# Reading a minibinder's interface with a threonyl-tRNA synthetase editing domain

The target is the editing domain of a threonyl-tRNA synthetase, the kind of domain that removes serine mistakenly attached to threonine's tRNA.

Target sequence: MKLLMIYASRFAYQPMSKTLDDFTDETQGAEFEQVLVAFIHAEKQDEADPKGVEDKLLKNLKWAAKKNDTQKIVLHSFAHLAESKADAHFTKEIFDRVEVRLEKADYTTSQTPFGYFLDLDLQAPGISQARIFKGF

The starting minibinder, 88 residues long: GVSFSHIEVGNRRVSFYEFLEIFFVLMDYVSKKYPGAENPTALLKSLSKEELEEVLDFLREYAKNVRGFTDEQAEQFVKHFKRFFLGQ

The two are predicted to dock like this:
Amino acid sequence: MKLLMIYASRFAYQPMSKTLDDFTDETQGAEFEQVLVAFIHAEKQDEADPKGVEDKLLKNLKWAAKKNDTQKIVLHSFAHLAESKADAHFTKEIFDRVEVRLEKADYTTSQTPFGYFLDLDLQAPGISQARIFKGF
Amino acid sequence: GVSFSHIEVGNRRVSFYEFLEIFFVLMDYVSKKYPGAENPTALLKSLSKEELEEVLDFLREYAKNVRGFTDEQAEQFVKHFKRFFLGQ
């Protein structure tokens, strides 16, 4: 799993075009302030150890949120063309379980729509702890 | 802070989405080149000048050969990458 975490003073998205038919239609954008935005690429190999990947994802999200003094987290599934991809439903299941665990730990969690290209707008601090990449 | 919806590299507009796609490709390359690195971005900041240039040469060649950037566009893209992810 590849994880890029960006702390944003402001993050906004607008769904632009649907890329997967199997997920709920969602045309409404959203805006967040003082939020950790997680750009998450689930890889095919993650399907072999779903619990291990879920636990590492949760640990990293909580750690990065605490480092940036926020309890707000947005999960975004980010696929790119050059890498192996996990099944989209497998990825959604991890996101749903992590969201439940984060809510139980007093984080306010949101997910961007699955299966969309989004128009993204982001304002982030110029500090190194605001941009963290992890591979696991 | 940084406000980001797109970057301009010469006469080419690069969306934040494409910028991140290229970043993830680079992180895959770095993870294969330096296996066992827990934080590839921190690793890039710790590399020697020569080692970093080798990594940035991969980024330039990927941008030109896969994304259709010109030489100048690839150089400007590398400048934006260094500023955003490496603080340079």

The site is mostly beta strand, with hydrophobic target residues such as Leu4, Phe39, Leu120 and Phe133 and a loop carrying Phe78 and His80. The binder laid its first helix across this surface, paired a short strand with the target's backbone, and added contacts from its second and fourth helices.

Every structure and outcome here reflects a prediction model's view of the interface, and none was measured in a lab. Each round made a few swaps in the parent, the best design up to that point.

## The first helix and its neighbors

Round 1 tried V2F + L20T and gave a predicted loss in affinity. Binder Phe2 kept the backbone hydrogen bond to target Ala124 and reached Arg131. Leu20 had rested on target Phe39 and Phe78, but the smaller, polar threonine held only Phe78, which may have outweighed the new contact.

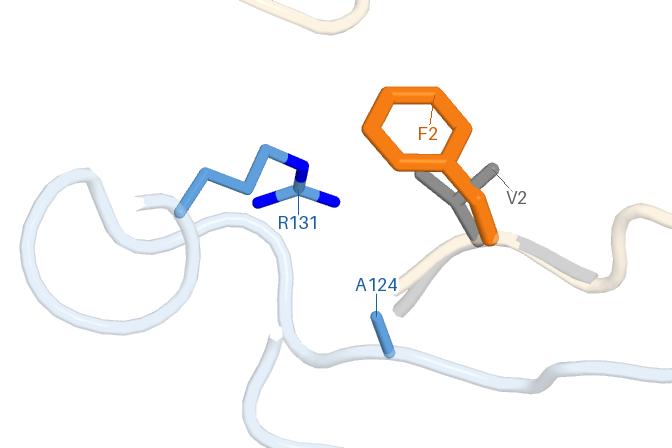
V2F beside target Ala124 and Arg131, with the old side chain gray, the new one orange and target residues blue. Each close-up shows one of several predicted models, with close polar atoms joined by dashes; some don't hold up in repeat predictions, and the text doesn't count them.

With L20K + F23Y in round 2, the modelled hold was looser, and the binder could not be placed confidently. Its Phe23 had lain against target Leu4 and Phe133. Both swaps brought polar groups to hydrophobic surfaces, where shedding water was probably costly.

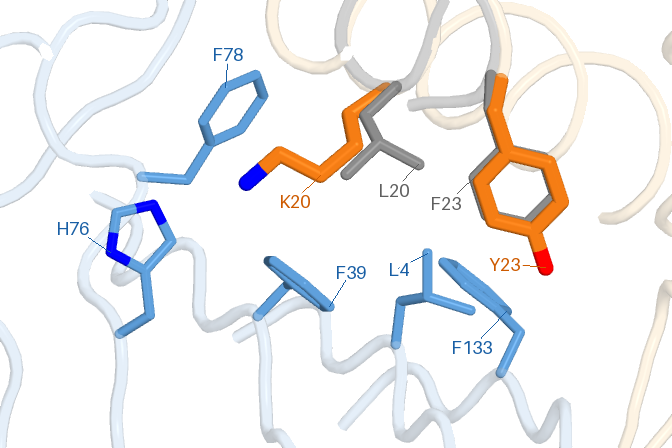
L20K + F23Y with target Leu4, Phe39, Phe78 and Phe133.

Round 3's L20I + F24M was predicted to bind worse than the parent. Binder Ile20 traded target Phe39 for Leu4. Phe24 had nestled among target Lys2, Leu4, His41, Phe78, His80 and Phe133, whereas methionine kept only Phe78 and Phe133. The salt bridge from binder Asp28 to target Lys2 also went. Hydrophobicity apparently needed the matching shape.

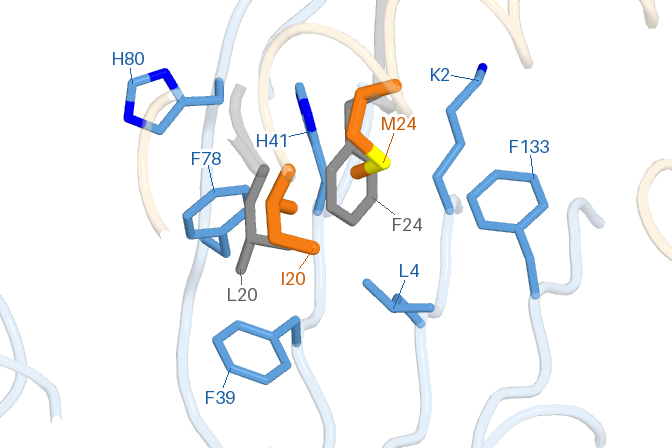
L20I + F24M among target Leu4, Phe39, His41, Phe78 and Phe133.

Introducing Y17W + L20F in round 4 impaired predicted binding. Binder Tyr17 had hydrogen-bonded to target His76 and touched Phe78, Phe117, Leu118 and Leu120. The variant had no reliable pose, so crowding by the larger rings is only a guess.

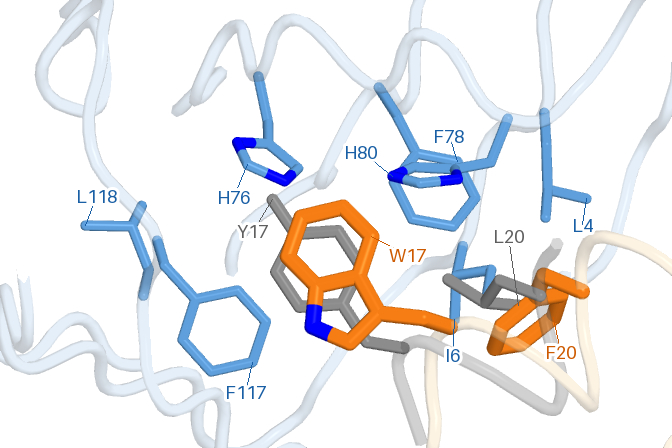
Y17W + L20F near target His76, Phe78 and Phe117.

In round 5, the prediction for Y17K + F84W was weaker binding. Binder Lys17 merely grazed target Phe78 and Phe117. In the fourth helix, Trp84 still leaned on target Arg131 but lost Phe84's hydrogen bond to it, along with the packing on Ile6. Either swap could have been responsible.

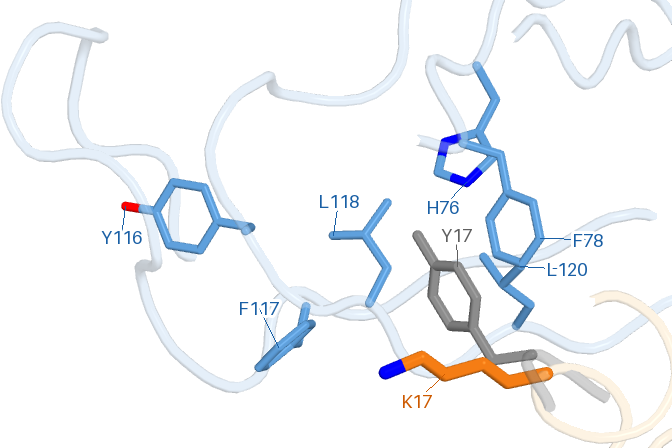
Y17K facing target His76, Phe78, Phe117 and Leu120.

## The strand and the edges of the site

Round 6, F4M + S31L, brought a predicted gain in affinity and became the parent. Binder Met4 preserved the backbone hydrogen bond to target Leu122. Leu31 brushed target Lys2 and Phe133, where serine had made no lasting contact, and binder Phe85 reached target Arg131. A wider hydrophobic footprint may have helped, though neither swap was tested alone.

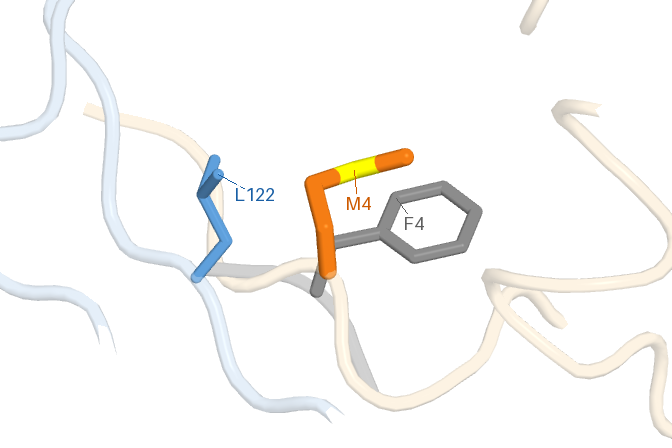
F4M alongside target Leu122.

Round 7 made V2T + F85T + L86Q, and the computed grip loosened. Binder Thr2 maintained the backbone pairing with target Ala124. However, Thr85 gave up the ring's packing on target Leu4 and Arg131, and Gln86 lost a faint touch on Ser128. Removing Phe85 seems the likeliest cost.

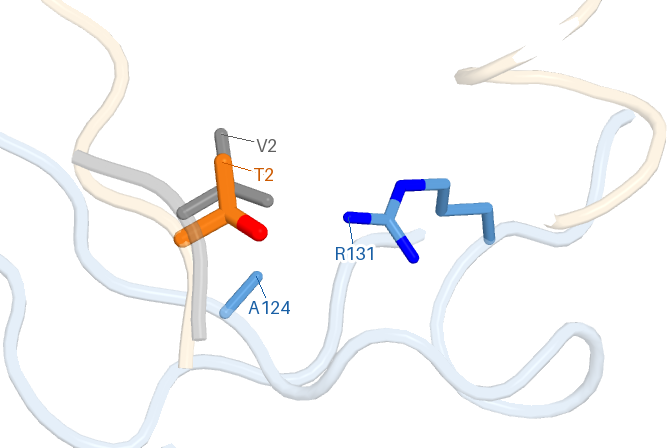
V2T next to target Ala124 and Arg131.

In round 8, E21Q + E38D was expected to bind about as well as the parent, and was not kept. Binder Gln21 sat against target Phe78 as glutamate had. Asp38 turned a glancing contact with target Lys134 into a salt bridge, but exposed charge pairs compete with water and often add little.

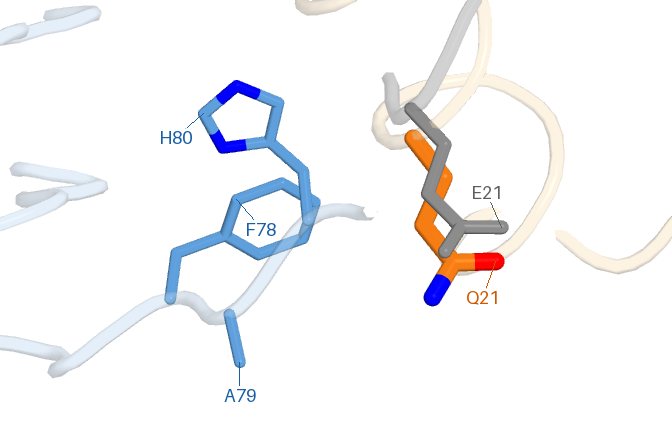
E21Q by target Phe78, Ala79 and His80.

Round 9 introduced L31V + P40F + F84Y, which hurt predicted binding. Binder Phe40 gained a backbone hydrogen bond to target Phe133 and packing on Lys134 and Gly135. Meanwhile, Val31 fell short of target Phe133 and Tyr84 left Ile6, perhaps because a hydroxyl suited that hydrophobic spot poorly.

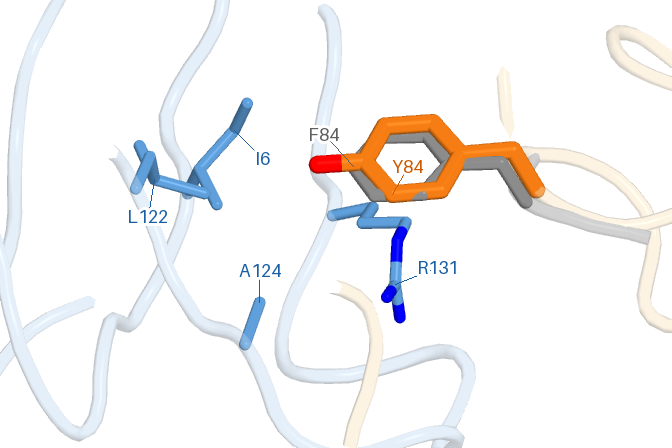
F84Y with target Ile6, Leu122 and Arg131.

## The near end of the first helix, and the second helix

For F16N + L20Q in round 10, modelled binding was far weaker, with no dependable pose. Binder Phe16 had covered target Leu120 and Leu122, and Leu20 the nearby aromatic rings. Amides probably fitted poorly where they had so few hydrogen-bond partners.

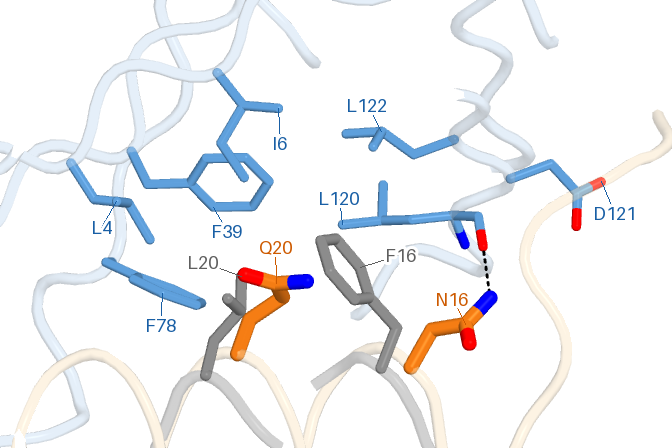
F16N + L20Q over target Phe39, Phe78, Leu120 and Leu122.

Round 11, Y17E + T41V, left predicted affinity about unchanged, and the parent stayed. In this comparison, binder Tyr17 packed only on target Phe78, and glutamate did likewise. Val41, like threonine, skimmed target Arg131 and Phe133. Position 17 apparently did not always need a ring.

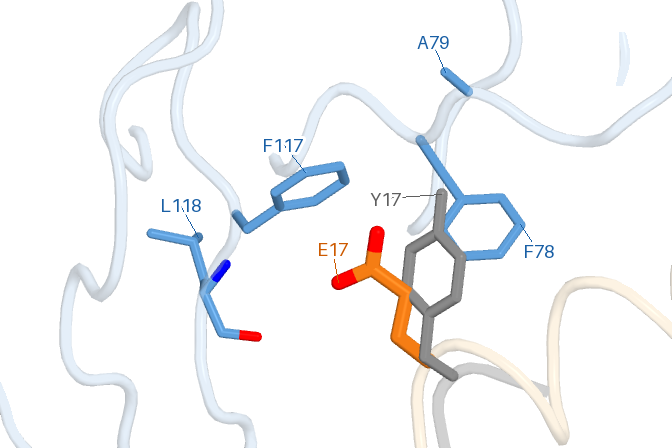
Y17E near target Phe78 and Phe117.

With P40Q + T41V in round 12, the modelled hold tightened, and both swaps were carried forward. Proline has no backbone NH to donate, and binder Gln40 added a backbone hydrogen bond to target Phe133 while keeping the packing there. Val41 settled on target Arg131, and binder Asn39 met target Ile132 and bonded to Phe133's backbone. Better strand pairing is a plausible explanation, although Phe40 had made the same backbone bond in a variant that fared worse.

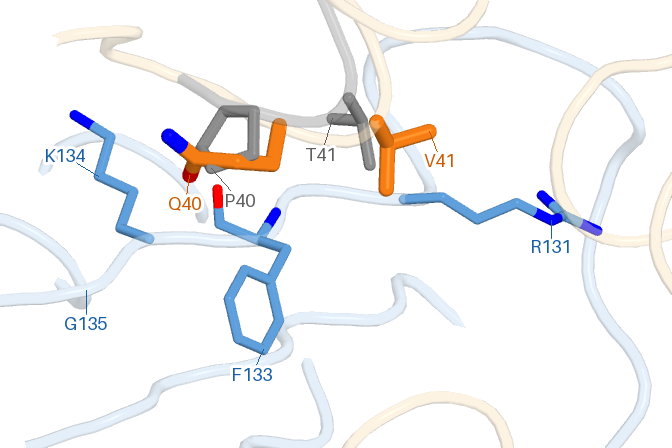
P40Q + T41V along target Arg131, Phe133 and Lys134.

Round 13's F16A + E21Q + E38D was predicted to bind better and became the next parent. Binder Ala16 kept target Leu120 but let go of Phe39 and Leu122. Gln21 now also packed on target His80 and hydrogen-bonded to Ala79's backbone, while Asp38 again paired with target Lys134. The latter two swaps had been neutral in round 8, so the smaller residue may have let the helix settle differently. The parent had changed too, which leaves the credit uncertain.

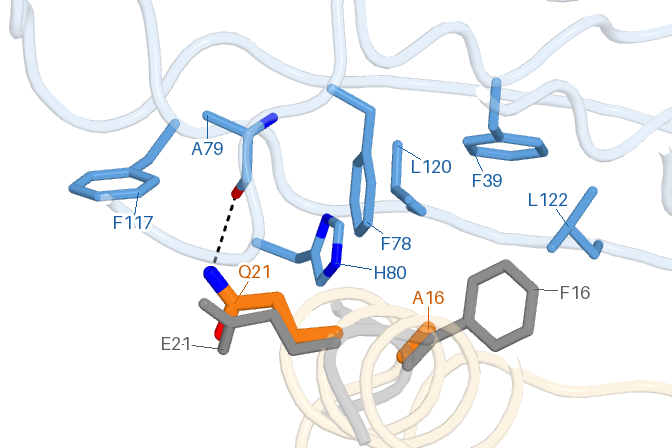
F16A + E21Q with target Phe78, Ala79, His80 and Leu120.

Introducing Y17H + D38S in round 14 reduced predicted binding. Binder His17 retained target Phe78 but lost tyrosine's reach to Phe117 and Leu120, and Ala16 also came off Leu120. Ser38 replaced the salt bridge to target Lys134 with a hydrogen bond involving backbone. Both losses may have mattered.

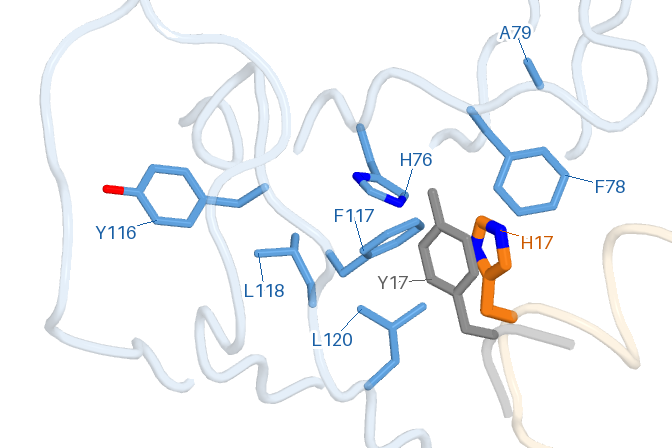
Y17H facing target Phe78, Phe117 and Leu120.

In round 15, Y17L + D28Q + Q40F made computed binding far weaker and left the pose uncertain. Binder Asp28 had paired with target Lys2 and hydrogen-bonded to His80, and neutral glutamine cannot form a salt bridge. With Tyr17 and Gln40 replaced as well, no single cause could be identified.

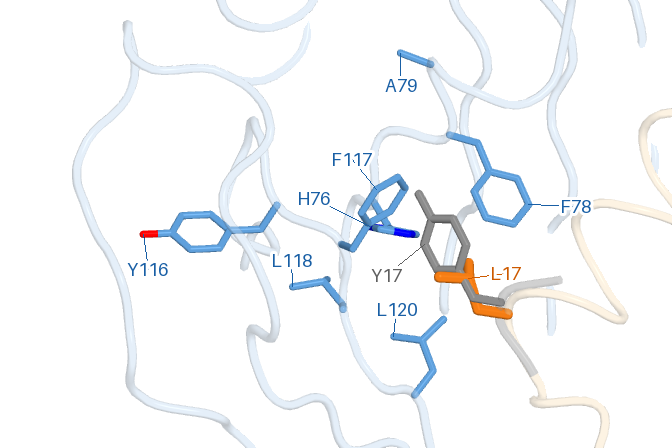
Y17L near target His76, Phe78, Phe117 and Leu120.

## The middle of the first helix

Round 16, F23L + F24Y + F84H, gave a large predicted loss in affinity. Binder Leu23 no longer reached target Phe133, Tyr24 lost Leu4, Phe39 and His80, and His84 lost Ile6. Binder Phe85 also left target Leu4. These fairly conservative swaps together seem to have spoiled a close fit.

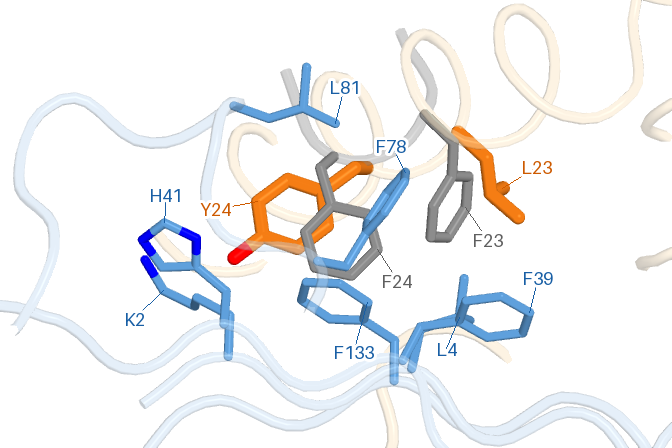
F23L + F24Y among target Leu4, Phe39, His41, Phe78 and Phe133.

With F24I + K45L in round 17, the modelled hold was far looser. Binder Ile24 kept only target Phe78 and Phe133, as methionine had. Position 45 just grazed target Ser128 before and after, so the missing ring at 24 was the likelier cause.

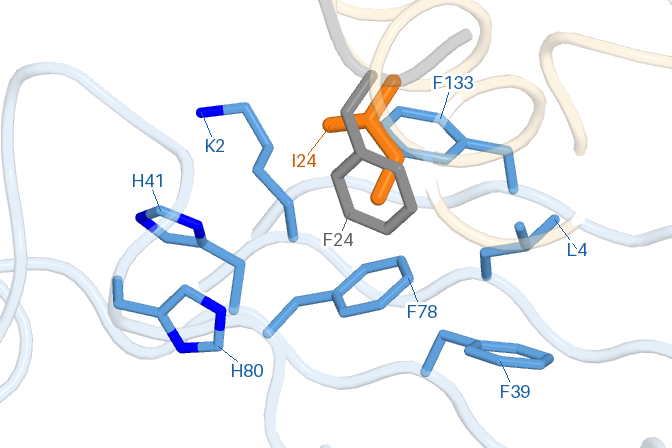
F24I with target Lys2, Leu4, His41, Phe78, His80 and Phe133.

Round 18's F23R + V41I was predicted to bind far worse than the parent. Binder Arg23 hardly met target Leu4 and Phe133, and Ile41 moved from target Arg131 to Ser128. Binder Asn39 and Gln40 both lost their hydrogen bonds to target Phe133's backbone. A charge on the hydrophobic patch, extra bulk at 41, or both may have pried that edge away.

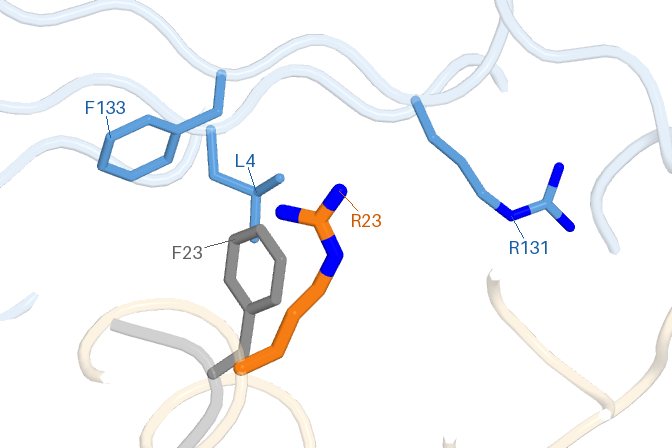
F23R beside target Leu4, Arg131 and Phe133.

## What this target wants

The best design came from round 13 and carried F4M + F16A + E21Q + S31L + E38D + P40Q + T41V. Its predicted binding was far better than the starting design's, with a confidently modelled interface.

Final sequence: GVSMSHIEVGNRRVSAYEFLQIFFVLMDYVLKKYPGADNQVALLKSLSKEELEEVLDFLREYAKNVRGFTDEQAEQFVKHFKRFFLGQ

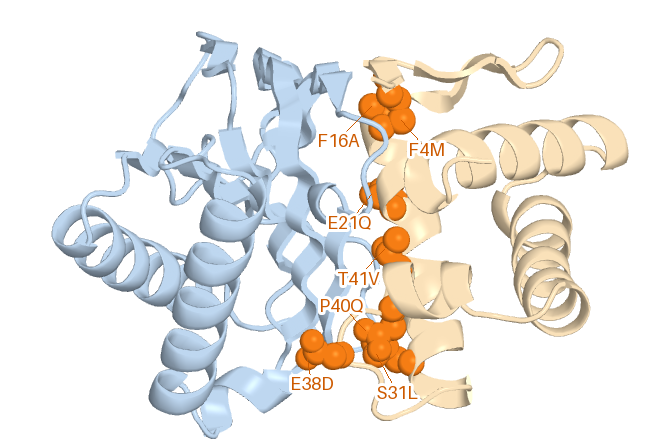
The final complex, with the target pale blue, the binder pale orange and side chains that differ from the start as orange spheres.

The predictions favor a closely fitted hydrophobic core: binder Leu20 on target Phe39 and Phe78, Phe23 on Leu4 and Phe133, and Phe24 reaching from those residues to His41 and His80. Binder Phe84 and Phe85 extend it over target Ile6, Leu4 and Arg131. Every variant that altered one of these positions fared worse, though always with other swaps present.

Around that core, the predictions favor backbone pairing from binder positions 2 and 4 to target Ala124 and Leu122, and from a non-proline residue at 40 to Phe133. The best design also placed binder Asp28 and Asp38 opposite target Lys2 and Lys134, Gln21 against the Ala79 backbone, and hydrophobic Leu31 and Val41 at the edges. Position 16 could be as small as alanine, and 17 kept tyrosine, although glutamate was tolerated in one variant.

The changes to avoid, on these predictions, are polar or charged side chains in the core, and replacements for its phenylalanines, even similar-looking ones.